# Reading an antibody interface with ClpS

The target is the ATP-dependent Clp protease adapter protein ClpS from Rhodovibrio: MNEDIVTPKTDASSKTARPRMYKVLLHNDDYTPREFVVAVLYSVFGMHESKAYSVMMTAHQQGTALVAVYAKDIAETKAQEACDMARQEGHPLMLSTEPDT

The starting binder is an antibody Fv: VH: EVQLVQSGAEVKKPGESLKISCKGSGYDFDDYAIGWVRQMPGKGLEWMGIIFTFVSYARYSPSFQGQVTISADKSISTAYLQWSSLKASDTAMYYCARIDVDLGGHALDIWGQGTMVTVSS VL: DIQMTQSPSTLSASVGDRVTITCRASQSVSDYLAWYQQRPGKAPKLLIYKASNLHSGVPSRFSGSGSGTEFTLTISSLQPDDFATYYCQHNRLGKGGMTFGQGTKVEIK

Computed backbone of the complex, before any changes:
Amino acid sequence: MNEDIVTPKTDASSKTARPRMYKVLLHNDDYTPREFVVAVLYSVFGMHESKAYSVMMTAHQQGTALVAVYAKDIAETKAQEACDMARQEGHPLMLSTEPDT
Amino acid sequence: EVQLVQSGAEVKKPGESLKISCKGSGYDFDDYAIGWVRQMPGKGLEWMGIIFTFVSYARYSPSFQGQVTISADKSISTAYLQWSSLKASDTAMYYCARIDVDLGGHALDIWGQGTMVTVSS
Amino acid sequence: DIQMTQSPSTLSASVGDRVTITCRASQSVSDYLAWYQQRPGKAPKLLIYKASNLHSGVPSRFSGSGSGTEFTLTISSLQPDDFATYYCQHNRLGKGGMTFGQGTKVEIK
């Protein structure tokens, strides 16, 4: 059914269609249990065990770790979901967003 | 075949303890969380809580916090729901279900057959 | 907790009818919304995840839409196997429990 006639388009439309991307950062703290951090990375960010552990350890060693990059609204929603999980358990875990470049 | 197989029906008296099981097969148990859902006779579905099997970390719905214990033994691919002292109001069907974060959320993609728990004098 | 309210609670319909069920959340759940079907005496079955994605093996007559606080499940042409109870559930783990709607029973007219 789809009769696709490909018409070349100018670059102008593609340049205006690119959303600004945002980093989600995990911040180290001394109080949040490691098991909880891994559970958050799994459930909110879809990281399986080895990746979740790697990101957690990077935050431990470097103070922060890059979790993911998304469009602004998705990045903010996911960071807030993770923080909401933490507050419900009484943990100080912090995730933040900032522009990517 | 991805399956969750639950332990059989239970008939108990108030005050007794109970631990029911949910065994996963056909997939890597450690890659997926397990949720528990209650359905009282003739009623709708109620979310109870989740176990992140690979770290054995459980979170509970506020209504069920302190009422049950959710646990897992990943060496035998099994999650558990446990009461230390049953009440007649615990009479219900209990389902376990798998959560697959690769679906982009916490949707319950595979369900066990249910365990009927009846608590009566 | 986020409250999930379904409407209608009960719906009578005939084979071939278009059926629409609405689910409303007390606060935004973005697109973290799933729909389940439960036939009498059976375990629930996932139909739709992330508001609009059809789960593997679910017939194409089922569709979901919505975002934020208002969602719909549509059955384009009701079949005999579709007489069941349908539940929505939000999947925002950071907002307390992942609560279900109260259910919508679809009965034969």
């Amino acid at each position: 059914m789809n009769e696709d006639i490909v018409t070349p388009k100018t670059d102008a439309s593609s340049k205006t269609a690119r959303p600004r991307m945002y980093k989600v950062l995990l911040h180290n703290d001394d109080y949040t249990p490691r098991e909880f951090v891994v559970a958050v990375l799994y459930s909110v960010f879809g990281m399986h065990e080895s990746k979740a552990y790697s990101v957690m350890m990077t935050a431990h060693q470097q103070g922060t770790a890059l979790v993911a990059v998304y469009a602004k609204d998705i990045a903010e929603t996911k960071a807030q979901e993770a923080c909401d999980m933490a507050r419900q358990e009484g943990h100080p875990l912090m995730l933040s967003t900032e522009p990517d470049t | 075949e991805v399956q969750l197989v639950q332990s059989g029906a239970e008939v108990k008296k108030p005050g007794e303890s109970l631990k029911i099981s949910c065994k996963g097969s056909g997939y890597d148990f450690d890659d997926y969380a397990i949720g528990w859902v209650r359905q009282m006779p003739g009623k709708g579905l109620e979310w109870m809580g989740i176990i992140f099997t690979f770290v054995s970390y459980a979170r509970y719905s506020p209504s069920f916090q302190g009422q049950v214990t959710i646990s897992a033994d990943k060496s035998i691919s099994t999650a558990y729901l446990q009461w230390s002292s049953l009440k007649a109001s615990d009479t219900a069907m209990y389902y376990c279900a798998r959560i697959d974060v690769d679906l982009g959320g916490h949707a319950l993609d595979i369900w066990g057959q249910g365990t009927m728990v009846t608590v009566s004098s | 907790d986020i409250q999930m309210t379904q409407s209608p609670s009960t719906l009578s319909a005939s084979v071939g009818d278009r059926v629409t069920i609405t689910c409303r959340a007390s606060q935004s759940v973005s697109d973290y919304l799933a729909w389940y079907q439960q036939r009498p005496g059976k375990a629930p079955k996932l139909l739709i995840y992330k508001a609009s994605n059809l789960h593997s093996g679910v017939p194409s007559r089922f569709s979901g839409s919505g975002s934020g606080t208002e969602f719909t499940l549509t059955i384009s042409s009701l079949q005999p196997d579709d007489f069941a109870t349908y539940y929505c559930q939000h999947n925002r783990l950071g907002k307390g429990g992942m609560t279900f709607g109260q259910g919508t029973k679809v009965e034969i007219k």

The site includes ClpS helix residues around Tyr42, a loop bearing His48, and an acidic stretch from Glu81 to Glu89. Binder residues are marked HC (heavy chain) or LC (light chain), with sequential numbering along each chain; unmarked residues belong to ClpS. All structures and binding outcomes here come from computation, not measurement. The starting Fv is the current lead until a candidate improves on it.

## 1. HC Asp31Pro

Problem: How does HC Asp31Pro, in CDR-H1, affect binding?

Solution: Predicted binding is reduced. HC Asp31 rests against His48 and hydrogen-bonds through its backbone to Tyr42. Proline may distort that backbone, but the candidate cannot be placed reliably enough to tell.

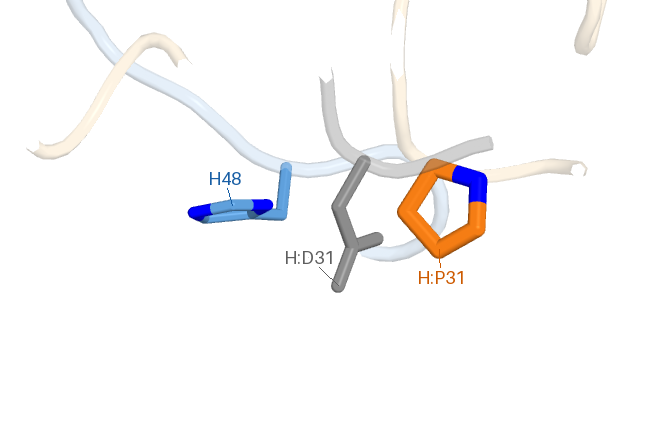
HC Asp31Pro near His48, with the old side chain gray, the new one orange and the target blue. Throughout, dashed lines are the polar contacts of just the one model drawn; the text follows the consensus of the predictions, so the two can differ.

## 2. HC Phe52Ala and HC Asp102Thr

Problem: What follows from pairing HC Phe52Ala in CDR-H2 with HC Asp102Thr in CDR-H3?

Solution: A large predicted loss. In the current lead, HC Phe52 lies against Ala39, Tyr42 and Ser43, while HC Asp102 hydrogen-bonds to His48. Removing either the ring or the carboxylate could be costly, and the candidate yields no dependable structure.

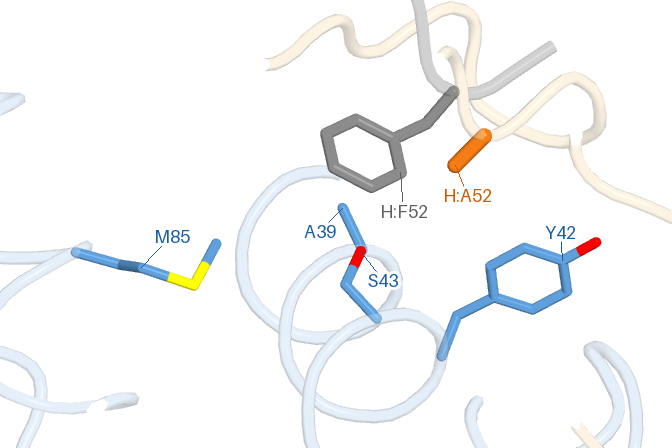
HC Phe52Ala beside target Ala39, Tyr42, Ser43 and Met85.

## 3. HC Val55Ile and HC Ile99Thr

Problem: How does a candidate with HC Val55Ile in CDR-H2 and HC Ile99Thr in CDR-H3 fare?

Solution: It is predicted to bind more weakly. HC Val55 contacts Glu35 and Val38, whereas HC Ile99 only grazes Tyr42. Added bulk at the first position or lost hydrophobicity at the second might be responsible; the new binding geometry is uncertain.

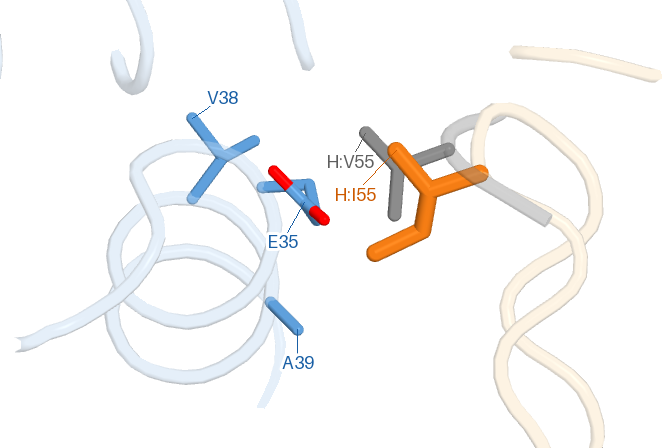
HC Val55Ile near target Glu35, Val38 and Ala39.

## 4. LC Arg92Tyr

Problem: What does LC Arg92Tyr do in CDR-L3?

Solution: Predicted affinity rises, making this the current lead. Arginine's salt bridge to Glu81 gives way to a tyrosine that lies against Glu81 and Asp84, hydrogen-bonding to Asp84 and the Glu81 backbone. LC Tyr32 also engages Glu81. This broader contact apparently outweighs the losses, which include the salt bridge from LC Lys95 to Asp84 and the backbone bond from HC Ala33 to Tyr42.

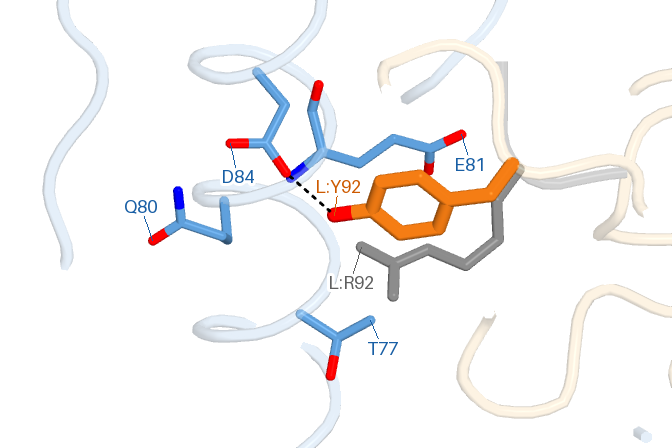
LC Arg92Tyr with target Thr77, Gln80, Glu81 and Asp84.

## 5. HC Asp31Gly

Problem: What happens when HC Asp31Gly removes this side chain?

Solution: Predicted binding is essentially unchanged, so aspartate stays. Glycine gives up the His48 contacts but keeps the backbone bond to Tyr42, and HC Ala33 regains its own. Together with the proline result, this suggests that backbone geometry matters more here than the side chain.

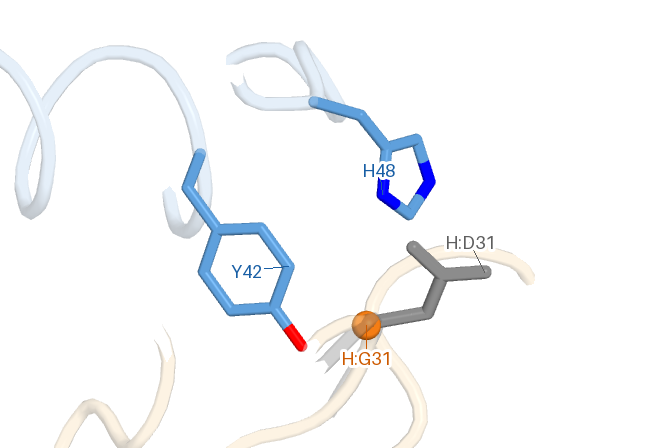
HC Asp31Gly beside target Tyr42 and His48.

## 6. LC Gly94Asp

Problem: How does the interface respond to LC Gly94Asp in CDR-L3?

Solution: Predicted affinity falls sharply. The glycine brushes Glu81, Asp84, Met85 and Gln88, so aspartate would bring a negative charge close to acidic side chains. Repulsion is plausible, although no reliable pose confirms it.

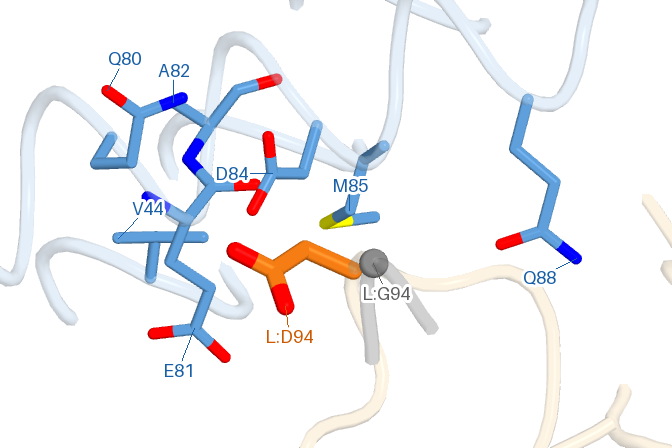
LC Gly94Asp overlaid on the earlier pose, near target Glu81, Asp84, Met85 and Gln88.

## 7. LC Ser52Ala and LC Asn91Thr

Problem: What is the effect of LC Ser52Ala in CDR-L2 plus LC Asn91Thr in CDR-L3?

Solution: Predicted binding stays about level, and neither mutation is kept. LC position 52 makes no lasting target contact with either residue, and LC position 91 only skims Glu81 before and after.

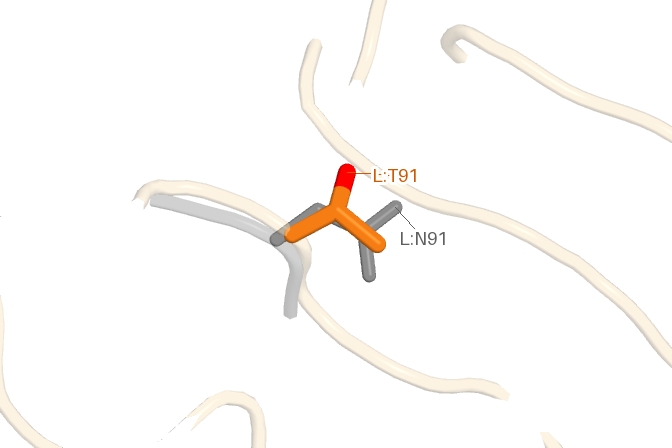
LC Asn91Thr, with no target residue close enough to draw.

## 8. LC Gly94His and LC Lys95Gln

Problem: What comes of the neighbouring CDR-L3 mutations LC Gly94His and LC Lys95Gln?

Solution: A large predicted gain, and both enter the current lead. LC His94 settles against Val44 and Met85, while LC Gln95 trades lysine's faint contacts with Asp84 and Gln88 for one with Glu81. The binder also shifts: backbone bonds to Tyr42 now come from HC Ala33 and HC Ile99 instead of HC Asp31 and HC Tyr32. The gain may reflect this reseating, and neither mutation can be credited alone.

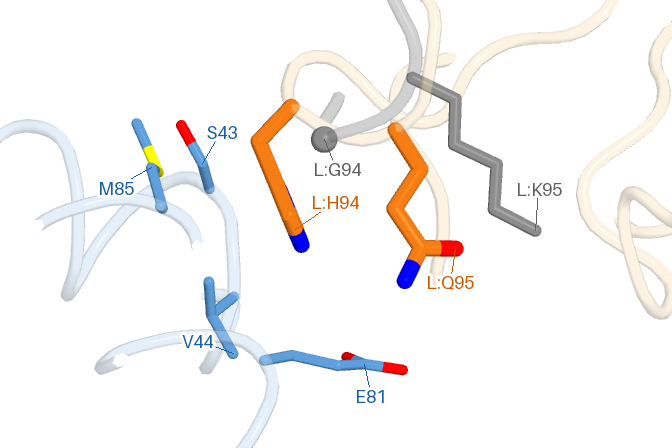
LC Gly94His and LC Lys95Gln near target Ser43, Val44, Glu81 and Met85, with the old binder overlaid on the new pose.

## 9. HC Tyr32Trp and LC Leu93Pro

Problem: How do HC Tyr32Trp in CDR-H1 and LC Leu93Pro in CDR-L3 perform together?

Solution: Predicted binding is reduced. The new residues keep their respective partners, His48 and Ser43, but the pose moves. HC Val101 leaves His48, LC His94 exchanges Val44 for Asp84, and HC Asp31 bonds to His48 while approaching the similarly charged Glu49. Lost packing and repulsion may both contribute.

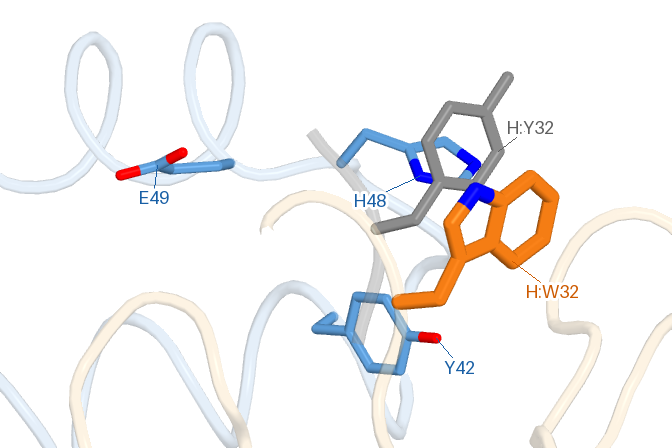
HC Tyr32Trp with target Tyr42, His48 and Glu49.

## 10. HC Tyr57Ile

Problem: What does HC Tyr57Ile change in CDR-H2?

Solution: The candidate is predicted to bind far more weakly. Tyrosine spans Glu35, Phe36 and Ala39; isoleucine no longer reaches Ala39, and LC His94 loses Val44. A broad ring probably covers this helical surface better than a shorter, branched side chain.

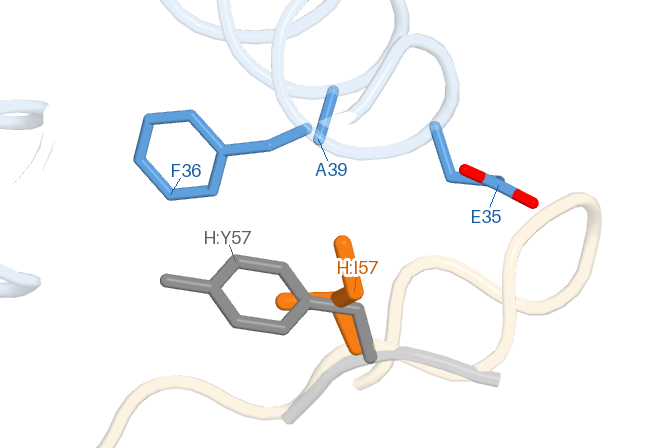
HC Tyr57Ile near target Glu35, Phe36 and Ala39, with the old binder overlaid on the new pose.

## 11. HC Val101Tyr

Problem: Where does HC Val101Tyr, in CDR-H3, leave binding?

Solution: Predicted affinity falls steeply. Valine nestles among Tyr42, Gly46 and His48, where the target helix gives way to a loop. Tyrosine is probably too large for this space, though its placement remains unresolved.

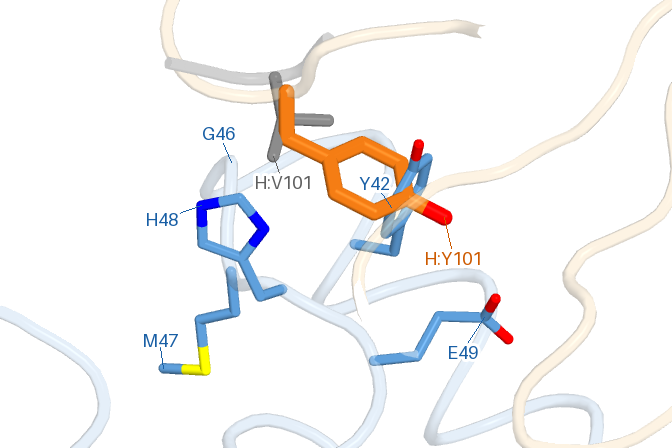
HC Val101Tyr overlaid on the earlier pose, beside target Tyr42 and Gly46 through Glu49.

## 12. HC Phe54Thr and HC Tyr57Phe

Problem: What results from combining HC Phe54Thr and HC Tyr57Phe in CDR-H2?

Solution: A predicted loss. HC Thr54 retains the contacts with Glu49 and Tyr53 but not Ser50. HC Phe57 keeps tyrosine's packing partners, while LC His94 loses Val44. Reduced coverage at HC position 54 is one explanation, but the missing tyrosine hydroxyl could also matter.

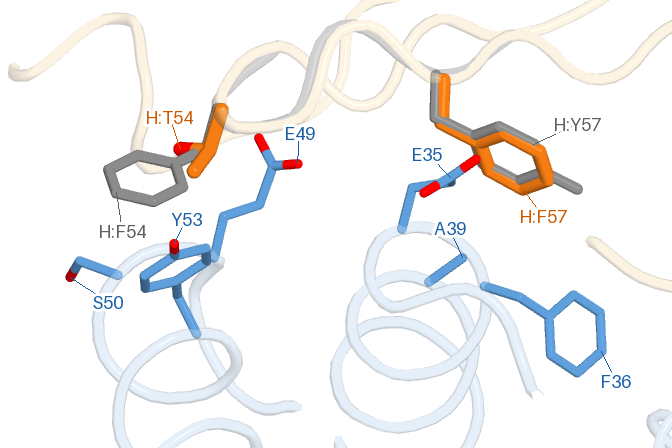
HC Tyr57Phe and HC Phe54Thr with target Glu35, Phe36, Ala39, Glu49, Ser50 and Tyr53.

## 13. HC Thr53Pro

Problem: How does HC Thr53Pro, also in CDR-H2, compare with the current lead?

Solution: It is predicted to bind more weakly. Threonine hydrogen-bonds to Glu49 through both backbone and side chain. Proline has neither an amide hydrogen nor a hydroxyl to offer, which likely explains the loss. HC Asp31 also moves unfavorably close to Glu49.

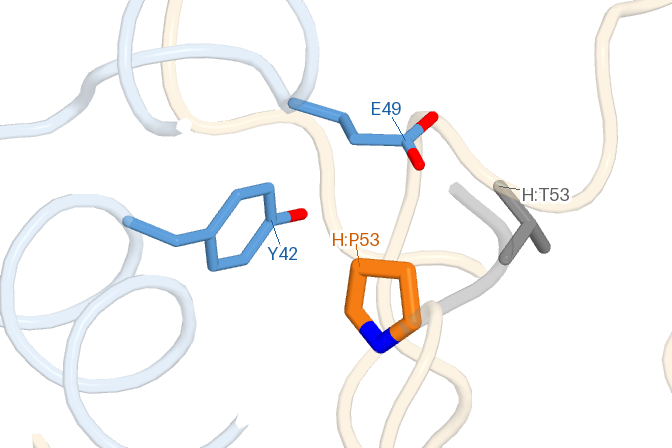
HC Thr53Pro near target Tyr42 and Glu49.

## 14. LC Leu93Pro

Problem: What does LC Leu93Pro do on its own?

Solution: Predicted affinity falls, so leucine stays. Proline still meets Ser43 and adds Val44, while HC His106 switches its hydrogen bond from the Ser43 backbone to the side chain. These contacts do not clearly explain the result; proline may constrain the loop unfavorably.

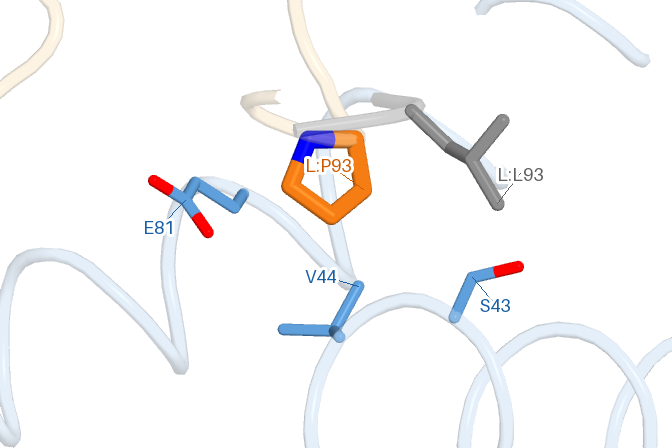
LC Leu93Pro near target Ser43, Val44 and Glu81, with the old binder overlaid on the new pose.

## 15. LC His94Ala

Problem: What is the outcome of LC His94Ala?

Solution: Predicted binding is improved, and the mutation is kept. Histidine's packing against Val44 and Met85 dwindles to light contact with these residues, Ser43 and Gln88. Meanwhile, HC Tyr32 gains a hydrogen bond to His48, and HC His106 settles against Tyr42, bonding to its backbone instead of that of Ser43. The smaller residue may let the heavy chain seat better.

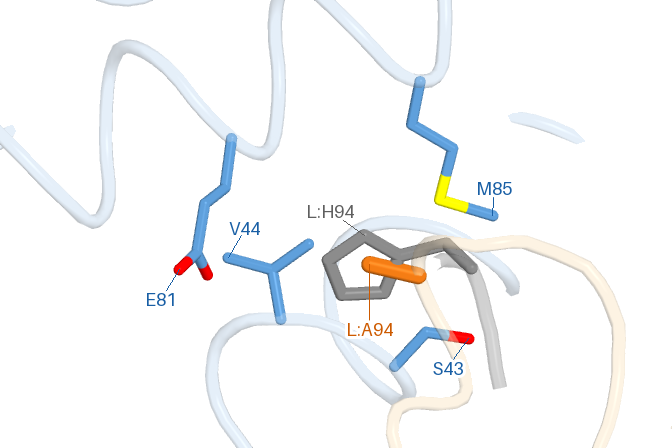
LC His94Ala with target Ser43, Val44, Glu81 and Met85.

## What ClpS wants from a binder

Candidate 15 is the best overall and is predicted to bind far more tightly than the start. It carries LC Arg92Tyr, LC Gly94Ala and LC Lys95Gln, with the heavy chain unchanged.

Its sequence is: VH: EVQLVQSGAEVKKPGESLKISCKGSGYDFDDYAIGWVRQMPGKGLEWMGIIFTFVSYARYSPSFQGQVTISADKSISTAYLQWSSLKASDTAMYYCARIDVDLGGHALDIWGQGTMVTVSS VL: DIQMTQSPSTLSASVGDRVTITCRASQSVSDYLAWYQQRPGKAPKLLIYKASNLHSGVPSRFSGSGSGTEFTLTISSLQPDDFATYYCQHNYLAQGGMTFGQGTKVEIK

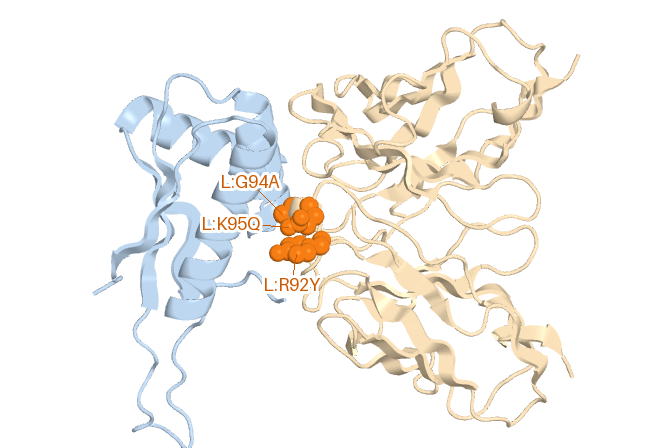
The final complex, with ClpS pale blue, the binder pale orange and side chains that differ from the start as orange spheres.

The predictions favor a heavy chain that surrounds Tyr42, His48 and Glu49. Aromatic HC Phe52, HC Phe54 and HC Tyr57 cover the helical surfaces, and compact HC Val101 fits beside the loop. Hydrogen bonds run from HC Thr53 to Glu49, from HC Tyr32 and HC Asp102 to His48, and from HC His106 and the backbones of HC Ala33 and HC Ile99 to Tyr42.

Near the acidic stretch, they favor uncharged CDR-L3 residues: LC Tyr92 against Glu81, LC Leu93 reaching Tyr42 and Ser43, and small LC Ala94 alongside LC Gln95, whose separate contribution is untested. They disfavor aspartate at LC position 94, a bulky ring at HC position 101, loss of the ring at HC position 57, and proline at HC positions 31 and 53 or LC position 93.